Side-chain preferences of an antibody Fv against a HicB-like antitoxin domain protein

A loop methionine, set between a helix and a short strand, is the most distinctive residue of this site. The target is a Bacillota protein containing a HicB-like antitoxin domain, and the binder is an antibody Fv. Nothing here has been assayed: the structures and all effects on binding are model predictions.

Target sequence: MKYNYYVEIIDINGHDRFIFRLPKELKVVEIFLNSDIQSEEIANRVLDYCTKVQNGMLEEDIINGNNCRVSIKPDYVQIQDRYAEDNDIVTIETSELMLLIDAFVLEKKKFIASNSAKK

Starting Fv: VH: QVQLVQSGAEVKKPGSSVKVSCKASGGTFNDYAYSWVRQAPGQGLEYLGYIVPKSGKTNYNEKFKGRVTITADKSTSTAYMELSSLRSEDTAVYYCARDSTLRDDTGNAFDVWGQGTMVTVSS VL: DVVMTQSPLSLPVTLGQPASISCRSSQSELPLLLRLYLNWFQQRPGQSPRRLIYKASNRASGVPDRFSGSGSGTDFTLKISRVEAEDVGVYYCMQAFKLPFTFGQGTKLEIK

Here is the predicted structure of the unmutated complex.
């Protein structure tokens, strides 16, 4: 895994919030993960798309999430925050995005399990 | 409803080629990839490669060192696999199998299989 | 190539008893992704393979509920809760994550 990440848990009125943090140059990727990967099911669909595009079994295309527009190619992914004032587009290697999605889902599962144990 | 019907058994001599057909019926040919898998007598399953008829994209298992060619004819909904420079160890049942190219989360692989085509390579 | 290793390779079972088959992948990265592309097939004597399980745990259409799949990471299991005579055959796991797609060696299930 080329890019470091860390998990930030913020207490808002007694309720813990999970935030996945990336280096500054990947801020748009961070927004995509936290805002658009809302469930394991959605993560699975994005991972499936990436895998099939990499294997040549599915054509390249564009995915629109809640916040981000995502263009997936075999070697790289371009991600744009549609609500940002600039046209900042972040490019990340397809394989690295897949590793970050996997890590995001695993860390979010740990957070959910930890919160269930508290209750 | 969907069927994959393969061509009949073949007996071949070493050094020759064989071309096996796989006709799809009851579905949309262009929405799927068509893979080829073989099984030597008493042995396991071995992947050969695929074609996506819509795009013409192919991929081949490097183990076969360029002896495999996979093609498709969209007008007849038929995929083909040609194996050249046949050796006795190529004696096997050859299967075609269907795989989805659609974006979905089912992780589908080989939801429909052909009946198999026995290819015997002997002197 | 990703290597899929099945255990056992031969599985004699008494009718009505449970059976369990394990499958291990050499692919250690992306544990979520491997599960999405982990399939189980059944090949009855003289027949083509048919899909039993996809996404590690989802039964294919028409597969009896005595068949179940589980596992995560690199380790996966196919279970038959009560073996019937029609379950005789060879069982294969397969990964469809990285090309070339690869199968386990097969597990021959037979009635004792």

Numbering is sequential along each chain, not by an antibody scheme. Binder residues carry VH or VL, and residues without a chain label belong to the target.

In the starting model, Met57 touches VH Tyr50, VH Thr101 and VL Phe101. The preceding helix presents Asn44, Asp48, Thr51 and Lys52 to the antibody, while the leucine-rich CDR-L1 reaches across to a second helix around Asp102. Each mutant is made from and compared with the reference, meaning the best design so far.

Mutant 1. VL p.Pro31Val is predicted to be neutral. In CDR-L1, the proline rests against Asp102. Valine makes a backbone hydrogen bond to that residue and touches Leu106, but neighbouring VL Leu30 loses its own contact with Asp102. The gains and losses plausibly cancel, and the starting Fv remains the reference.

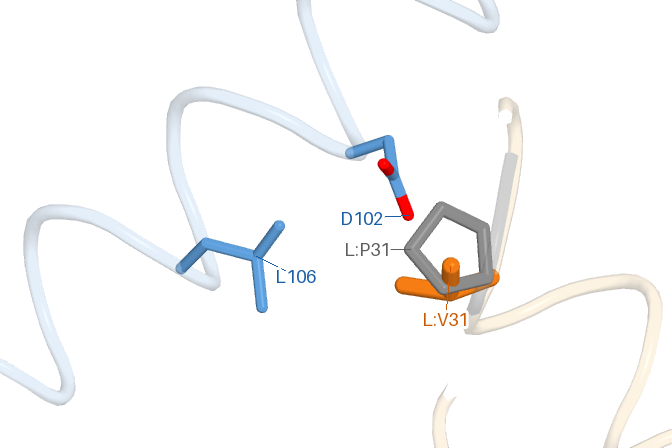
VL p.Pro31Val beside Asp102 and Leu106, with the old side chain in gray, the new one in orange and target residues in blue. These views use one predicted model apiece and draw its polar contacts as dashes; the text follows the consensus of the predictions, so the two can differ.

Mutant 2. VL p.Tyr37Asn is predicted to be deleterious and is dropped. This CDR-L1 tyrosine hydrogen-bonds to Asp48 and lies against Thr51, whereas asparagine only grazes Asp48. The VL Leu32 contact with Glu40 also goes, as does the backbone hydrogen bond from VL Phe97 to Asn55. Asparagine is probably too short to engage the helix from here.

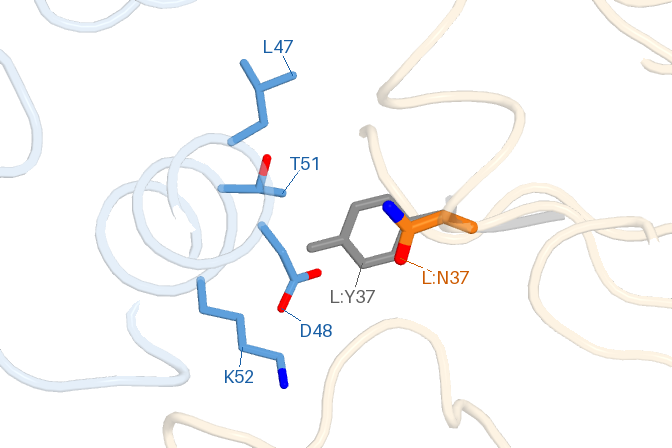
VL p.Tyr37Asn with Leu47, Asp48, Thr51 and Lys52.

Mutant 3. For VH p.Ala33Val, the predicted effect is beneficial. Alanine in CDR-H1 hardly reaches Met57, while valine packs against it. Two extra methyl groups likely fill space beside the nonpolar methionine side chain without burying anything polar. This mutant becomes the reference.

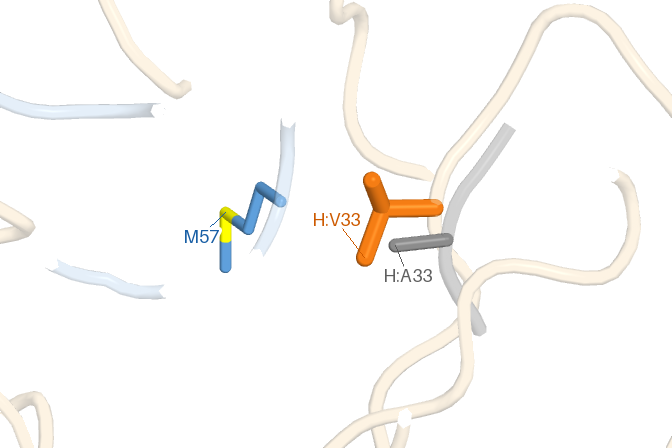
VH p.Ala33Val next to Met57.

Mutant 4. VL p.Tyr37Gln is predicted to be strongly deleterious. Glutamine keeps the hydrogen bond to Asp48 but gives up the ring's packing against Asp48 and Thr51, and VL Phe97 loses its backbone bond to Asn55. VL Arg35 gains a salt bridge to Glu40 but also approaches the like-charged Lys109. A neutral hydrogen bond alone seems a poor replacement for tyrosine, which stays. The contacts do not clearly explain why glutamine costs more than asparagine.

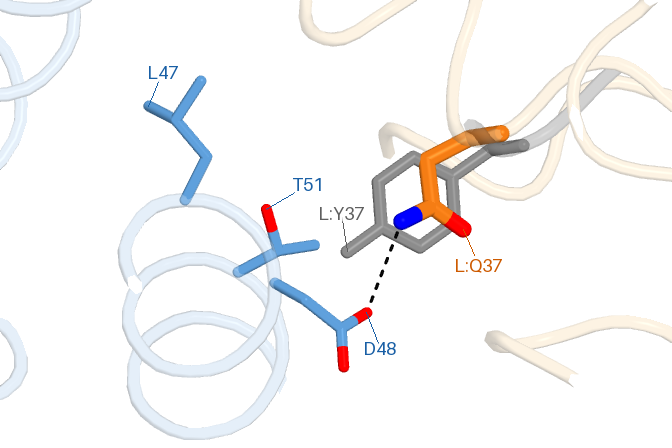
VL p.Tyr37Gln with Leu47, Asp48 and Thr51.

Mutant 5. A strongly deleterious effect is predicted for VL p.Leu36Glu. The CDR-L1 leucine sits against Asn44, but the mutant cannot be placed reliably on the target, so it has no contacts to interpret. One possibility is that a carboxylate is poorly tolerated near a helix face already carrying Glu40 and Asp48. The reference is unchanged.

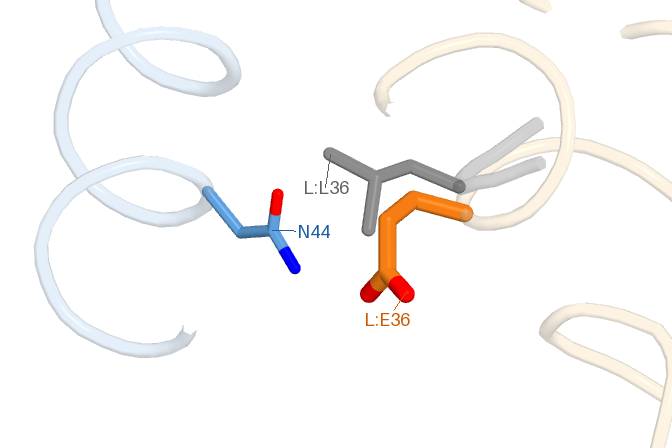
VL p.Leu36Glu and Asn44.

Mutant 6. VH p.Tyr50Ala is predicted to be strongly deleterious and is not kept. From CDR-H2, tyrosine both hydrogen-bonds to the Asn55 backbone and packs against Met57. With alanine, the model finds no dependable binding arrangement. A methyl group has neither the hydroxyl nor the ring's surface, so the substitution probably removes an anchor at the end of the helix.

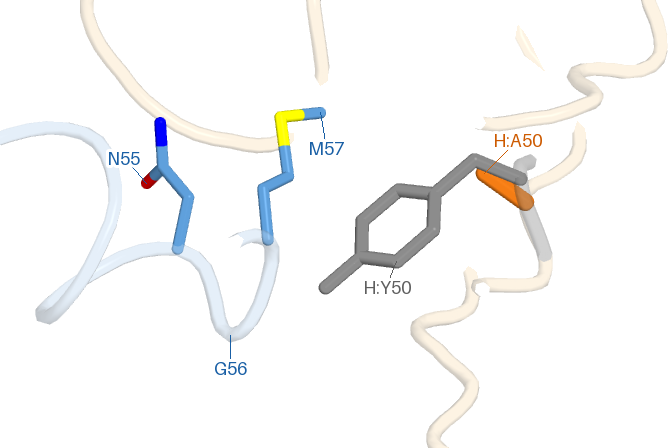
VH p.Tyr50Ala with Asn55, Gly56 and Met57.

Mutant 7. Together, VH p.Thr106Pro + VL p.Phe101Tyr are predicted to be beneficial. In CDR-H3, proline retains the threonine's contact with Asp48 and adds Arg45. In CDR-L3, tyrosine only brushes Asn55 and Met57, where phenylalanine packs against the methionine. VL Tyr37 also stops packing against Asp48, and the VL Phe97 backbone bond to Asn55 disappears. Proline may stiffen its loop in a useful shape, but neither substitution is tested alone, so neither can take the credit. Both enter the reference.

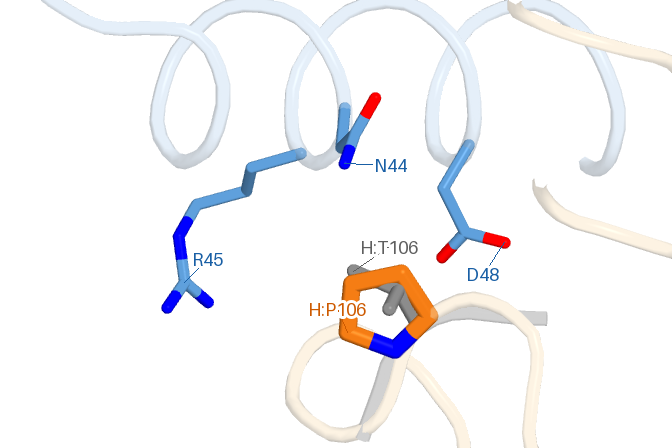
VH p.Thr106Pro beside Asn44, Arg45 and Asp48.

Mutant 8. VL p.Leu36Thr is predicted to be strongly deleterious. Threonine trades the leucine's packing against Asn44 for a hydrogen bond, and VL Leu33 loses a backbone hydrogen bond to Asp102. A polar target residue need not call for a polar partner: leucine's nonpolar bulk may do more to seat CDR-L1 than a bond that competes with water. Leucine stays.

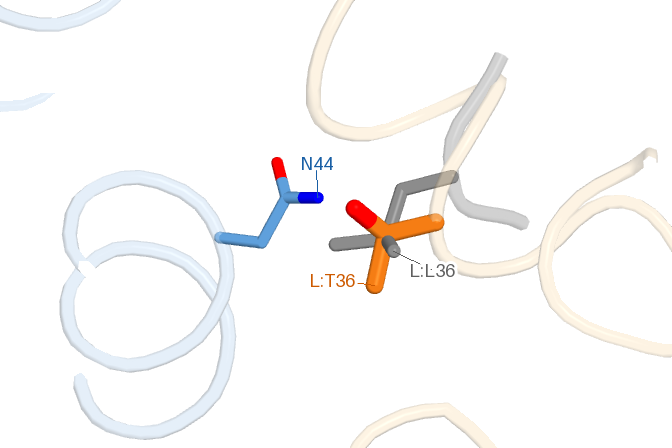
VL p.Leu36Thr next to Asn44.

Mutant 9. With VL p.Leu36Phe, the predicted effect is deleterious. The ring keeps the Asn44 contact and extends to Glu40, but VL Leu32 comes away from Leu47. Remaining nonpolar apparently limits the damage relative to glutamate or threonine, while the larger, flatter shape may disturb the rest of the loop. The reference stands.

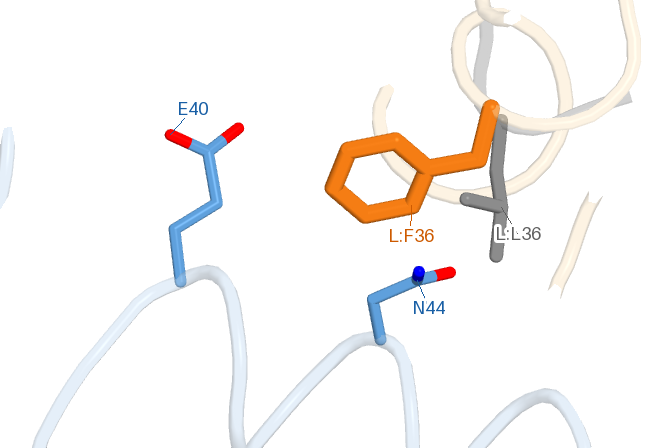
VL p.Leu36Phe with Glu40 and Asn44.

Mutant 10. VH p.Asp99Tyr is predicted to be beneficial and is carried forward. Aspartate at the base of CDR-H3 scarcely meets Met57, whereas tyrosine packs against it. New backbone hydrogen bonds link VH Ser100 to Lys52 and VH Gly107 to Asp48, and VL Leu36 gains contact with Asp48. In exchange, VH Thr101 loses its backbone bond to Lys52 and VH Leu102 leaves Leu58. An aromatic ring likely suits methionine better than a carboxylate does, though the loop's rearranged contacts may contribute too.

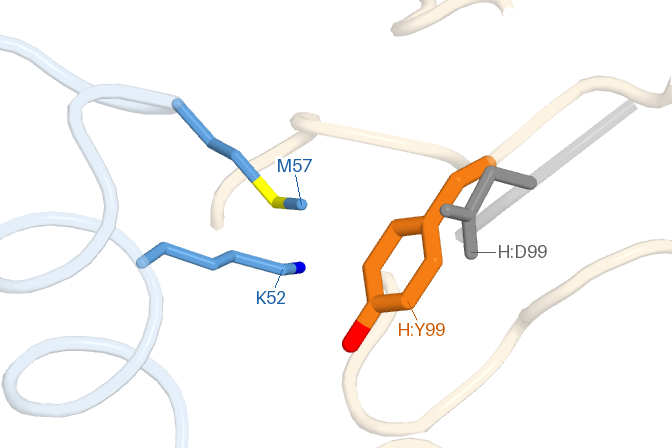
VH p.Asp99Tyr with Lys52 and Met57.

Mutant 11. The model predicts VL p.Tyr37Lys to be neutral. A salt bridge to Asp48 replaces the tyrosine's hydrogen bond and packing, while VL Leu33 picks up the Thr51 contact. Lysine's reach and positive charge seem to compensate for the missing ring in a way that neither amide does. With no net gain, the reference keeps tyrosine.

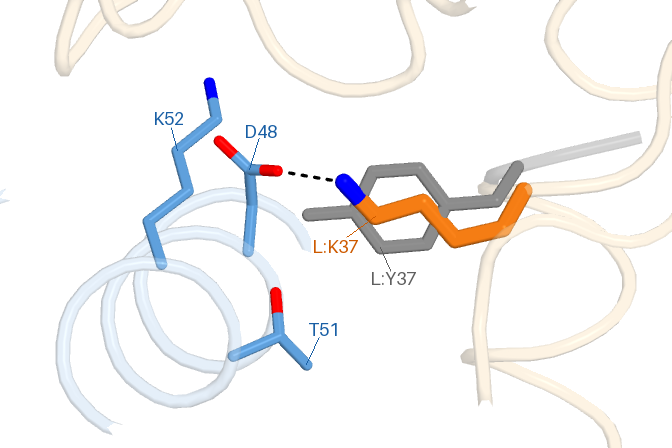
VL p.Tyr37Lys beside Asp48, Thr51 and Lys52.

Mutant 12. VH p.Arg103Tyr is predicted to be deleterious. This CDR-H3 arginine hydrogen-bonds to Tyr49, forms a salt bridge with Asp61 on the strand, and packs against both. Tyrosine touches Arg45, Tyr49 and Ile63 but makes neither polar interaction, and VH Tyr99 loses contact with Met57. The new packing apparently cannot repay these losses, so arginine is retained.

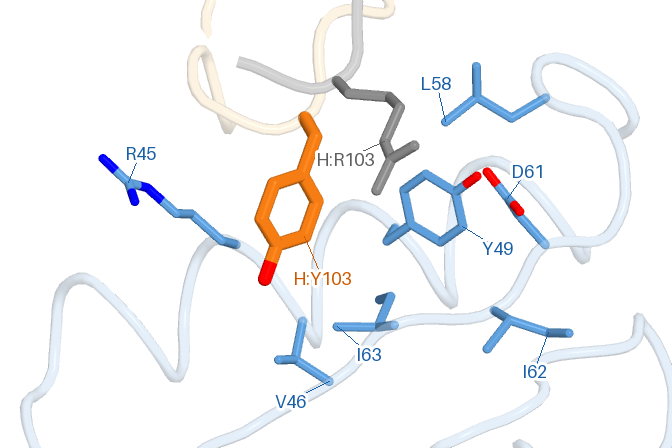
VH p.Arg103Tyr among Arg45, Tyr49, Asp61, Ile63 and their neighbours.

Mutant 13. The pair VH p.Arg103Tyr + VL p.Leu36Asn is predicted to be strongly deleterious and is discarded. In the reference, the arginine engages Tyr49 and Asp61, and the leucine covers Asn44 and Asp48. The mutant yields no trustworthy complex to compare. Because the VH substitution alone does less harm, the extra penalty probably comes from the small, polar VL Asn36, at least in this combination.

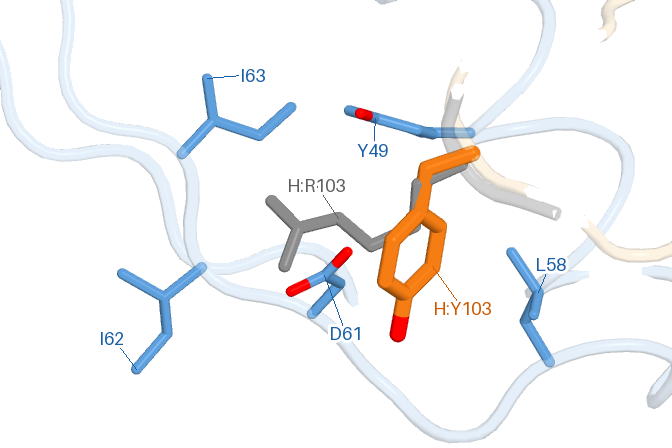
The VH p.Arg103Tyr substitution of the pair, with Tyr49, Leu58, Asp61, Ile62 and Ile63.

Mutant 14. A neutral effect is predicted for VL p.Leu32Phe. Phenylalanine preserves this CDR-L1 leucine's contacts with Glu40, Leu47 and Val105, keeps the backbone bond to Asp102, and adds Leu106. Elsewhere, VH Pro106 meets Asn44, VL Phe97 meets Thr51 and VL Tyr101 meets Met57, while VL Pro31 leaves Asp102. There seems to be room for a ring between the helices, but the contacts do not explain why the added packing brings no benefit. The reference keeps leucine.

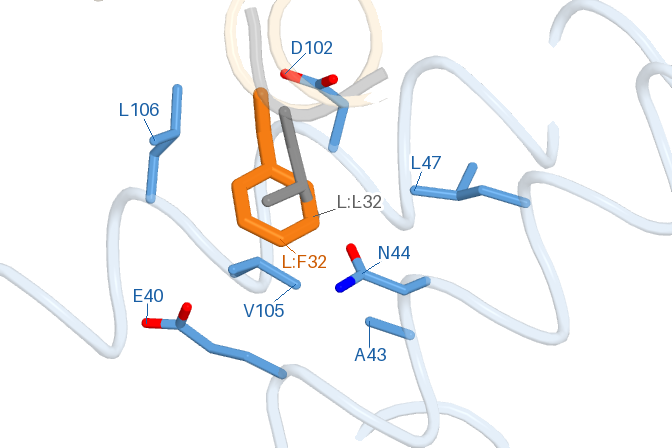
VL p.Leu32Phe among Glu40, Leu47, Asp102, Val105, Leu106 and nearby residues.

The best design overall is mutant 10, which carries VH p.Ala33Val + VH p.Asp99Tyr + VH p.Thr106Pro + VL p.Phe101Tyr. Relative to the start, this set is predicted to be strongly beneficial, and its interface is modelled with confidence.

Final Fv: VH: QVQLVQSGAEVKKPGSSVKVSCKASGGTFNDYVYSWVRQAPGQGLEYLGYIVPKSGKTNYNEKFKGRVTITADKSTSTAYMELSSLRSEDTAVYYCARYSTLRDDPGNAFDVWGQGTMVTVSS VL: DVVMTQSPLSLPVTLGQPASISCRSSQSELPLLLRLYLNWFQQRPGQSPRRLIYKASNRASGVPDRFSGSGSGTDFTLKISRVEAEDVGVYYCMQAFKLPYTFGQGTKLEIK

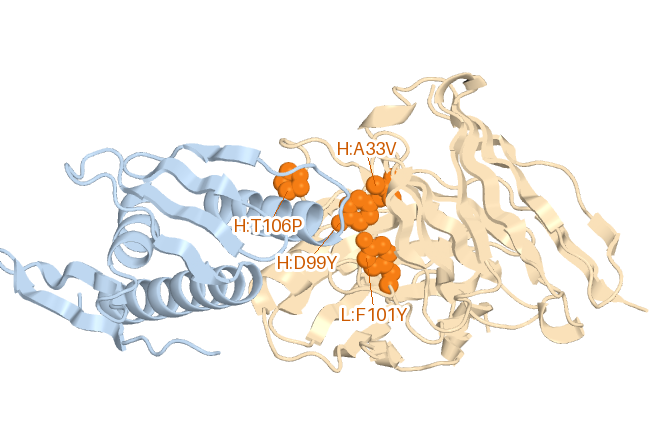
The whole final complex, with the target in pale blue, the binder in pale orange and side chains that differ from the start as orange spheres.

For this target, the predictions favor surrounding Met57 with nonpolar and aromatic side chains: VH Val33, VH Val52, VH Tyr99 and VH Tyr50, which also bonds to the Asn55 backbone. Along the adjoining helix, they favor leucine at VL 36 over Asn44, and tyrosine or lysine at VL 37 facing Asp48. CDR-H3 contributes backbone bonds to Asp48 and Lys52, with VH Arg103 pairing with Asp61. VH Pro106 and VL Tyr101 are supported only as a pair. Between the helices, leucine and phenylalanine serve about equally at VL 32.

The predictions argue against truncating VH Tyr50, placing an amide at VL 37, putting a polar, acidic or aromatic residue at VL 36, and trading the VH Arg103 salt bridge for packing alone.